Tuning the sheet face of a minibinder against sulfur relay protein TusE

The starting design is an 82-residue minibinder that lays the strands of a beta sheet against its target, tRNA 2-thiouridine synthesizing protein E (TusE, of the dissimilatory sulfite reductase gamma subunit family) from an alphaproteobacterium. All structures and binding effects described here come from a prediction model, and none from a laboratory test.

Target sequence: MTFVLDGKTFETNEEGYLTDPSDWSIKIAEFMAYEDNCCLTENHWVVIHLIRDYYREHQVAQGIRLLVNQIGKNLGKDKANSRYLYRLFPEGPAKQACKYAGLPKPTGCI

Starting design: DENDSEDEMTIYFEDGSYIVFTADKGIFFVDYTNANGETAMGIYKDNIFTEYGMDDMTEEKRRILMIRLRRFIRLVRLRRAQ

The predicted pose of the binder on its target:
């Protein structure tokens, strides 16, 4: 599938995930979130950057269990829970976070 | 002050795994931590329960989860119907 942003065409898979992670930009993240009726706040960006940094180092798109663990380690235990993540990503925390971060769809424990 | 945890309930299993139920604004949250300390989640909203990463939960634990979730929802709703 494709979308156009600022006159340039980008490719996604059938679920809207960017096919080439190197195409990612802040504008692409905002566009993808906007299409899902999600307004990216500072708290969203913290999570998005966290998982992008992790992917750069480990080559792993984070499923829910790994994401919750990373939130606990980096943002505090009080945020490592379903209530916090639902507030940010109500349609599937790991899936939405990876999608807006321009990373592959997470596998395993979804 | 003594009611701080009324919208929260925890159940423990013999193997050290546990489930925390919380409620917020008509939405009910389930956080399952397995015996290895790994946490997965479920969300009950609009009479639909959606699970994220709970595939390792045994059938027996899942049955207990659903019974206790329904009880928790009933108690929270009764309390808030004042």
């Amino acid at each position: 599938m494709t979308f156009v942003l600022d006159g340039k065409t980008f490719e996604t898979n059938e679920e809207g995930y960017l096919t080439d992670p190197s195409d990612w930009s802040i504008k692409i993240a905002e566009f993808m979130a906007y299409e899902d009726n999600c307004c990216l706040t500072e708290n969203h960006w913290v999570v998005i950057h966290l998982i992008r940094d992790y992917y750069r180092e480990h080559q792993v798109a984070q499923g829910i269990r790994l994401l919750v663990n990373q939130i606990g380690k980096n943002l505090g235990k009080d945020k490592a829970n379903s209530r916090y993540l639902y507030r940010l990503f109500p349609e599937g925390p790991a899936k939405q976070a990876c999608k807006y971060a321009g990373l592959p769809k997470p596998t395993g424990c979804i | 002050d003594e009611n701080d945890s009324e919208d929260e309930m925890t159940i423990y299993f013999e193997d050290g795994s546990y489930i925390v139920f919380t409620a917020d604004k008509g939405i009910f949250f389930v956080d399952y931590t397995n015996a290895n300390g790994e946490t997965a989640m479920g969300i009950y909203k609009d009479n639909i329960f959606t699970e994220y990463g709970m595939d390792d939960m045994t059938e027996e634990k899942r049955r207990i989860l659903m019974i206790r979730l329904r009880r928790f929802i009933r108690l929270v709703r009764l309390r808030r119907a004042q």

The binder's M41, on strand 5, packs against target I64, S82, L85 and P93, and its Y52, on strand 6, against target I64, G92 and P93. Binder I27, F29 and I43 gather around target Y86. Binder D31 hydrogen bonds to target S82, while binder D24 and D56 form salt bridges with target R83 and R65, respectively. Each design below mutates the template, meaning the best design so far, and is compared with it.

The first design carries Y52E, and its predicted target engagement is improved. The glutamate keeps the tyrosine's packing on target I64, G92 and P93, reaches A94, and hydrogen bonds to the backbone of A94 and K95. These target residues lie at the start of a helix, where free backbone NH groups suit a carboxylate, which probably explains the gain. Binder M41 also trades target P93 for V68, N81 and Y86. This design becomes the template.

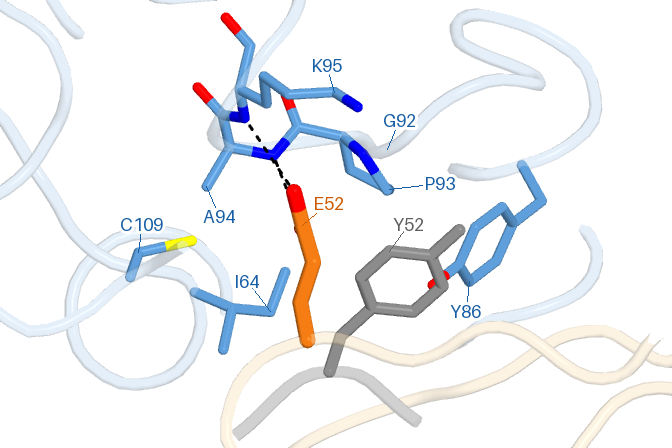
Y52E beside target I64, G92, P93, A94 and K95, with the old side chain in gray, the new one in orange and target residues in blue. Only one of the repeated predictions is pictured each time, with dashes for its possible hydrogen bonds; the text goes by what most predictions agree on, which may be fewer bonds.

Per the model, T39Q+M41L+I43F probably lowers affinity sharply. Binder Q39 still packs on target V68, but L41 loses the methionine's contacts with target V68, N81, L85 and Y86, keeping I64 and S82 and picking up P93. Binder F43 spreads from target Y86 onto S82 and P93. The ring may crowd its neighbor on the strand, though the mutations cannot be judged separately here. The template stays.

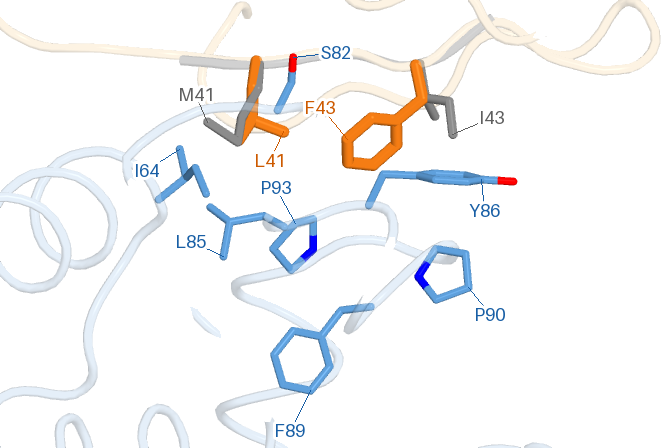
M41L and I43F with target I64, S82, L85, Y86 and P93.

My guess from the prediction is that Y32F+T50A+D56E weakens binding greatly. Binder positions 32 and 50 only graze the target to begin with, and E56 preserves the salt bridge to target R65. Yet the binder shifts, its D24 loses the salt bridge to target R83, and its M41 leaves target L85 and Y86. The contacts do not reveal which mutation causes the movement, and none is kept.

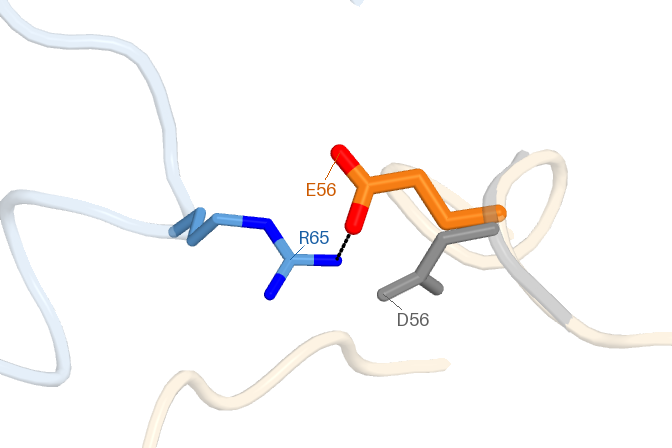
D56E and target R65, with the two binders superimposed.

I43K is expected to leave binding about as it is. Lysine's long carbon chain packs on target Y86 as the isoleucine does, and it adds a hydrogen bond to the backbone of target P90. An exposed hydrogen bond competes with water, which may be why it brings no clear gain here. The template retains I43.

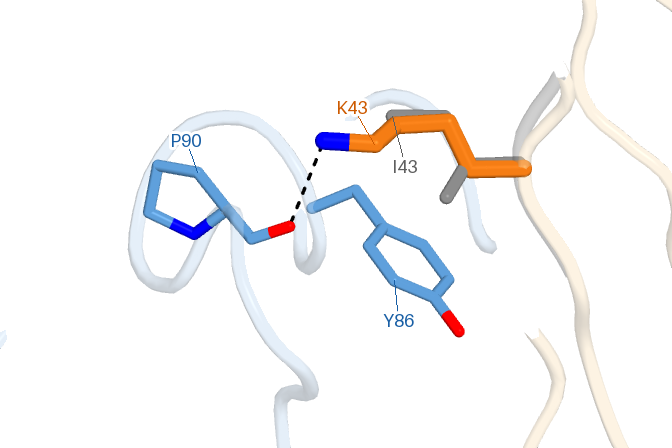
I43K next to target Y86 and P90.

With M41L alone, predicted engagement is strongly reduced. The leucine holds on to target I64, V68 and S82 but gives up N81, L85 and Y86. The binder slides, bringing its T50 and E52 against the target's C-terminal tail and pulling its D24 and F29 off target R83. In this setting, the shorter, branched side chain seems unable to fit the patch as flexible methionine does. The template keeps M41.

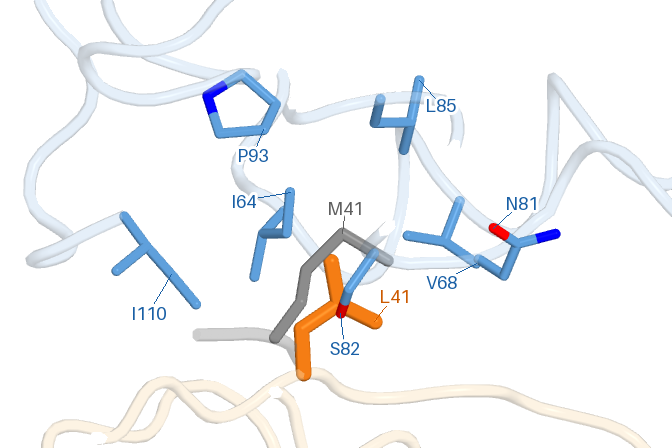
M41L among target I64, V68, N81, S82 and L85.

According to the model, D31Q+T39E+D56E probably causes a steep drop in affinity. No reliable placement of the binder emerges, so only the old contacts can guide us. Binder D31 hydrogen bonds to target S82, including its backbone, and a longer, neutral glutamine may not reproduce that geometry. Binder T39 on target V68 and D56 on target R65 change too, so the cause stays open. The design is set aside.

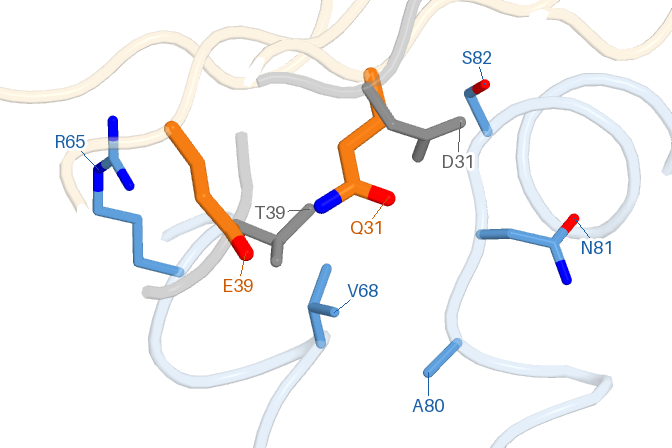
D31Q and T39E overlaid on the template's complex, near target R65, V68, N81 and S82.

Going by the model, my guess is that F29Y leaves binding essentially unchanged. Either ring on the binder's strand 4 packs against target S82, R83 and Y86, and the added hydroxyl finds no new partner. The template keeps F29.

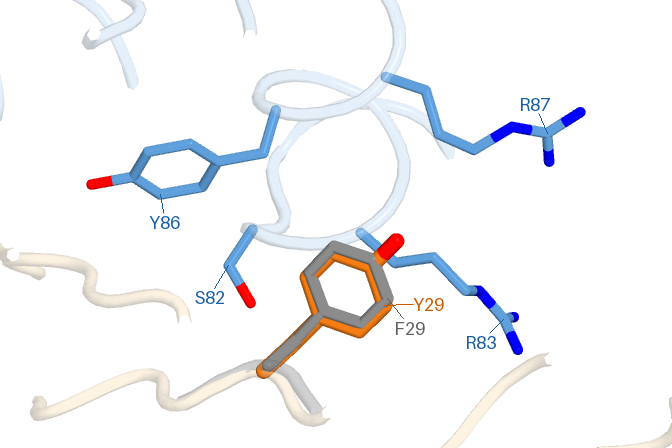
F29Y against target S82, R83, Y86 and R87.

Y32R+E51R+E52K is expected to weaken binding severely. The model cannot place this binder with confidence. Binder Y32 and E51 only brush target R65 and Y86, but E52 caps the target helix at A94 and K95, and lysine cannot accept those backbone hydrogen bonds. All three mutations also add positive charge opposite a surface rich in arginine and lysine. Either effect could contribute, and the template is unchanged.

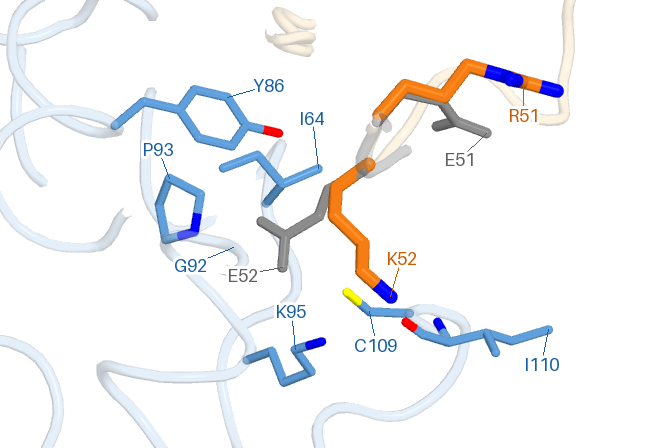
E52K and E51R overlaid on the template's complex, near target Y86, G92, P93 and K95.

For F29Y+M41L+I43K, predicted engagement is improved. Binder L41 now covers target I64, V68, N81, S82, L85 and Y86, the same patch methionine covers. Binder Y29 retains the ring's packing, and K43 packs on target Y86 while bonding to the P90 backbone. Taken singly, two of these mutations are neutral and M41L is strongly unfavorable, so the gain belongs to the combination. Perhaps the flanking residues hold the sheet where leucine fits. All three join Y52E in the new template.

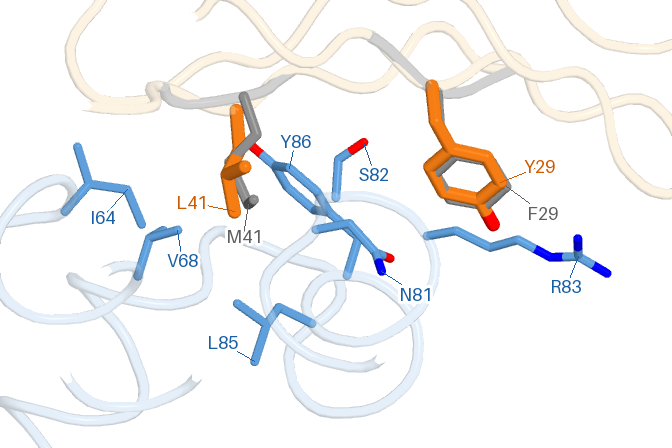
M41L and F29Y with target I64, V68, N81, S82, R83, L85 and Y86.

Per the model, Y29F+L41A+E52Y probably cuts affinity by a wide margin. The binder has no dependable position on the target. Alanine is likely too small to span the patch under binder L41, and tyrosine gives up the carboxylate that bonds to target A94 and K95. Since binder F29 and Y52 both occur in the starting design, which does dock, L41A is the natural suspect, but it is not isolated. The template stands.

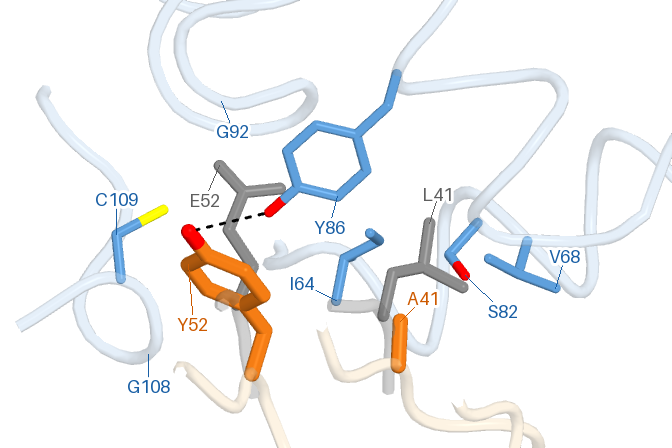
E52Y and L41A near target I64, V68, S82, Y86 and G92.

From the prediction, I would guess that L41N weakens binding drastically. The binder docks differently, with N41 packing on and hydrogen bonding to target K95, away from the leucine's patch. Asparagine is close to leucine in size, so the likely problem is the cost of burying a polar amide against target I64, V68 and L85. Leucine stays.

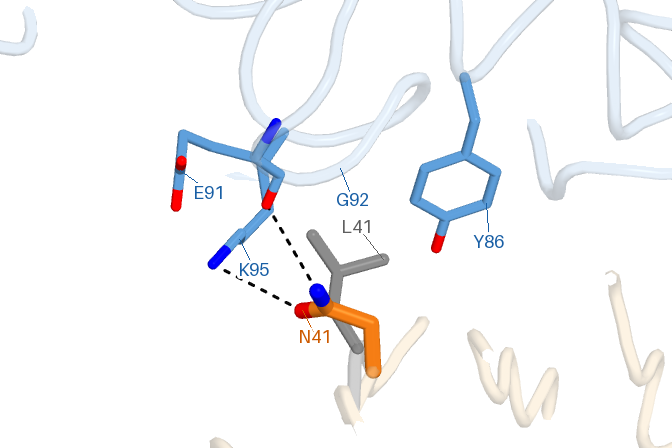
L41N with target Y86, E91, G92 and K95, with the two binders superimposed.

T22F is expected to weaken binding markedly. Binder T22, on strand 3, makes only glancing contact with target R83, yet with phenylalanine there the model finds no convincing complex. The old contacts do not explain this, although a bulky ring might disturb the nearby pairing of binder D24 with target R83. The mutation is dropped.

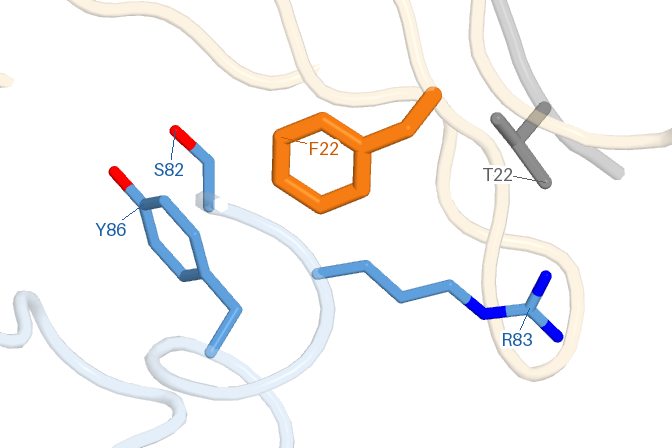
T22F beside target S82, R83 and Y86.

With E51Q, predicted engagement is comparable to the template's. Glutamate and glutamine both merely skim target Y86, so the charge at this binder position appears to matter little, even right next to E52. The template retains E51.

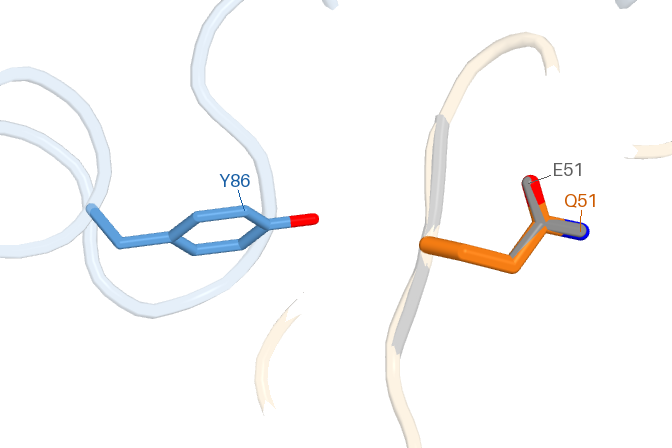
E51Q and target Y86.

The model suggests that D24Y+L41A+E52F lowers affinity substantially. The binder settles into another orientation. Its Y24 rests on target Y86 and R87 in place of the salt bridge to R83, its A41 has no stable contact, and its F52 packs on target K95 without the backbone hydrogen bonds. A salt bridge, a hydrophobic anchor and a helix cap vanish together, so no one mutation can be blamed. None is carried forward.

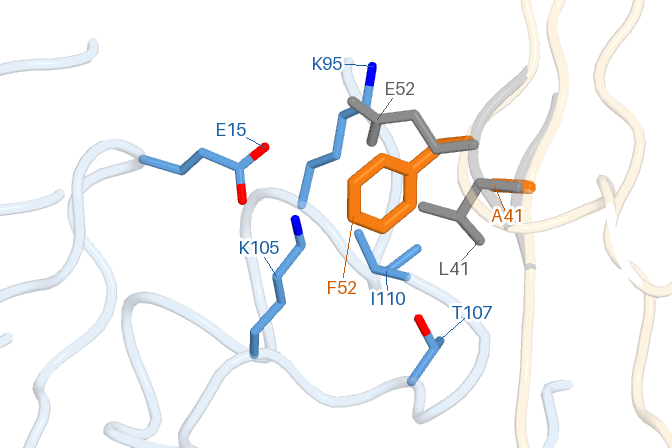
E52F and L41A near target K95, K105, T107 and I110, with the two binders superimposed.

My guess, based on the modelling, is that L41T weakens binding a great deal. The model reaches no firm binding mode. Threonine suits a beta strand, but it is short and partly polar, and probably cannot bridge from target I64 and V68 to L85 and Y86. The template keeps L41.

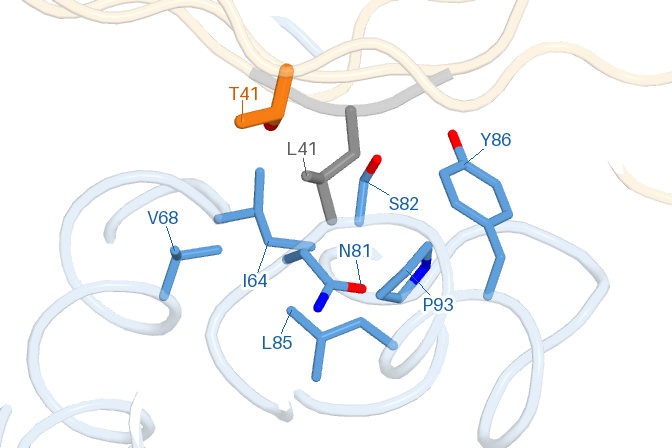
L41T facing target I64, V68, N81, S82, L85 and Y86.

E38Q is expected to leave binding much the same. On the binder's strand 5, glutamine still packs on target R65 but loses the salt bridge, while binder D55 gains contact with target G108. Binder D56 also pairs with that arginine, which may make the charge at position 38 dispensable. The template stays as it is.

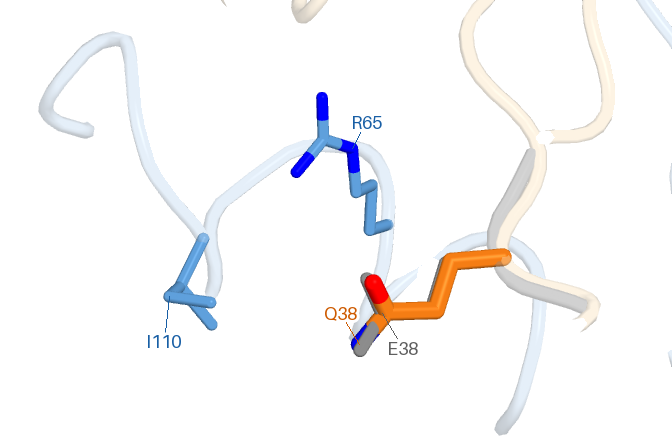
E38Q with target R65 and I110.

For L41Q, predicted engagement is greatly reduced. Again the binder cannot be placed reliably. Glutamine has nearly the reach of methionine, which fits this patch in an earlier template, so length alone seems insufficient and the side chain probably has to be nonpolar as well. The mutation is not kept.

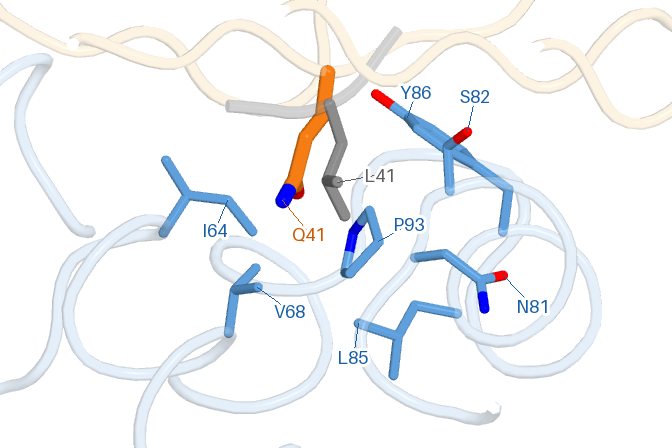
L41Q overlaid on the template's complex, among target I64, V68, S82, L85 and Y86.

The best design overall is the starting binder with F29Y+M41L+I43K+Y52E. It is predicted to bind far better than the start, and its interface is modelled with confidence.

Final design: DENDSEDEMTIYFEDGSYIVFTADKGIFYVDYTNANGETALGKYKDNIFTEEGMDDMTEEKRRILMIRLRRFIRLVRLRRAQ

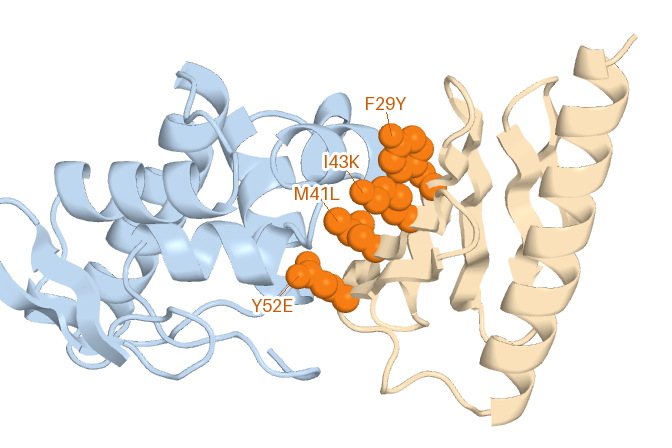
The whole final complex, with the target in pale blue, the binder in pale orange and the side chains of F29Y, M41L, I43K and Y52E as orange spheres.

Against this target, the predictions favor a sizeable nonpolar side chain at binder position 41, spanning target I64, V68, L85 and Y86. Methionine serves with binder F29 and I43, while leucine does well only in the company of Y29 and K43. They favor glutamate at binder position 52, where it can accept hydrogen bonds from the backbone of target A94 and K95. Around target Y86, the best design places an aromatic ring at binder position 29 and a lysine at 43 that also reaches the backbone of target P90.

The favored designs also retain binder D31 at target S82, D24 at target R83 and D56 at target R65, though none of these is mutated alone. Binder positions 38 and 51 each tolerate glutamine. The predictions argue against small or polar residues at binder position 41, phenylalanine at 22, and a cluster of positive charges at 32, 51 and 52. They also favor judging neighboring positions on the sheet together, since a mutation that fares poorly alone can be part of the best combination.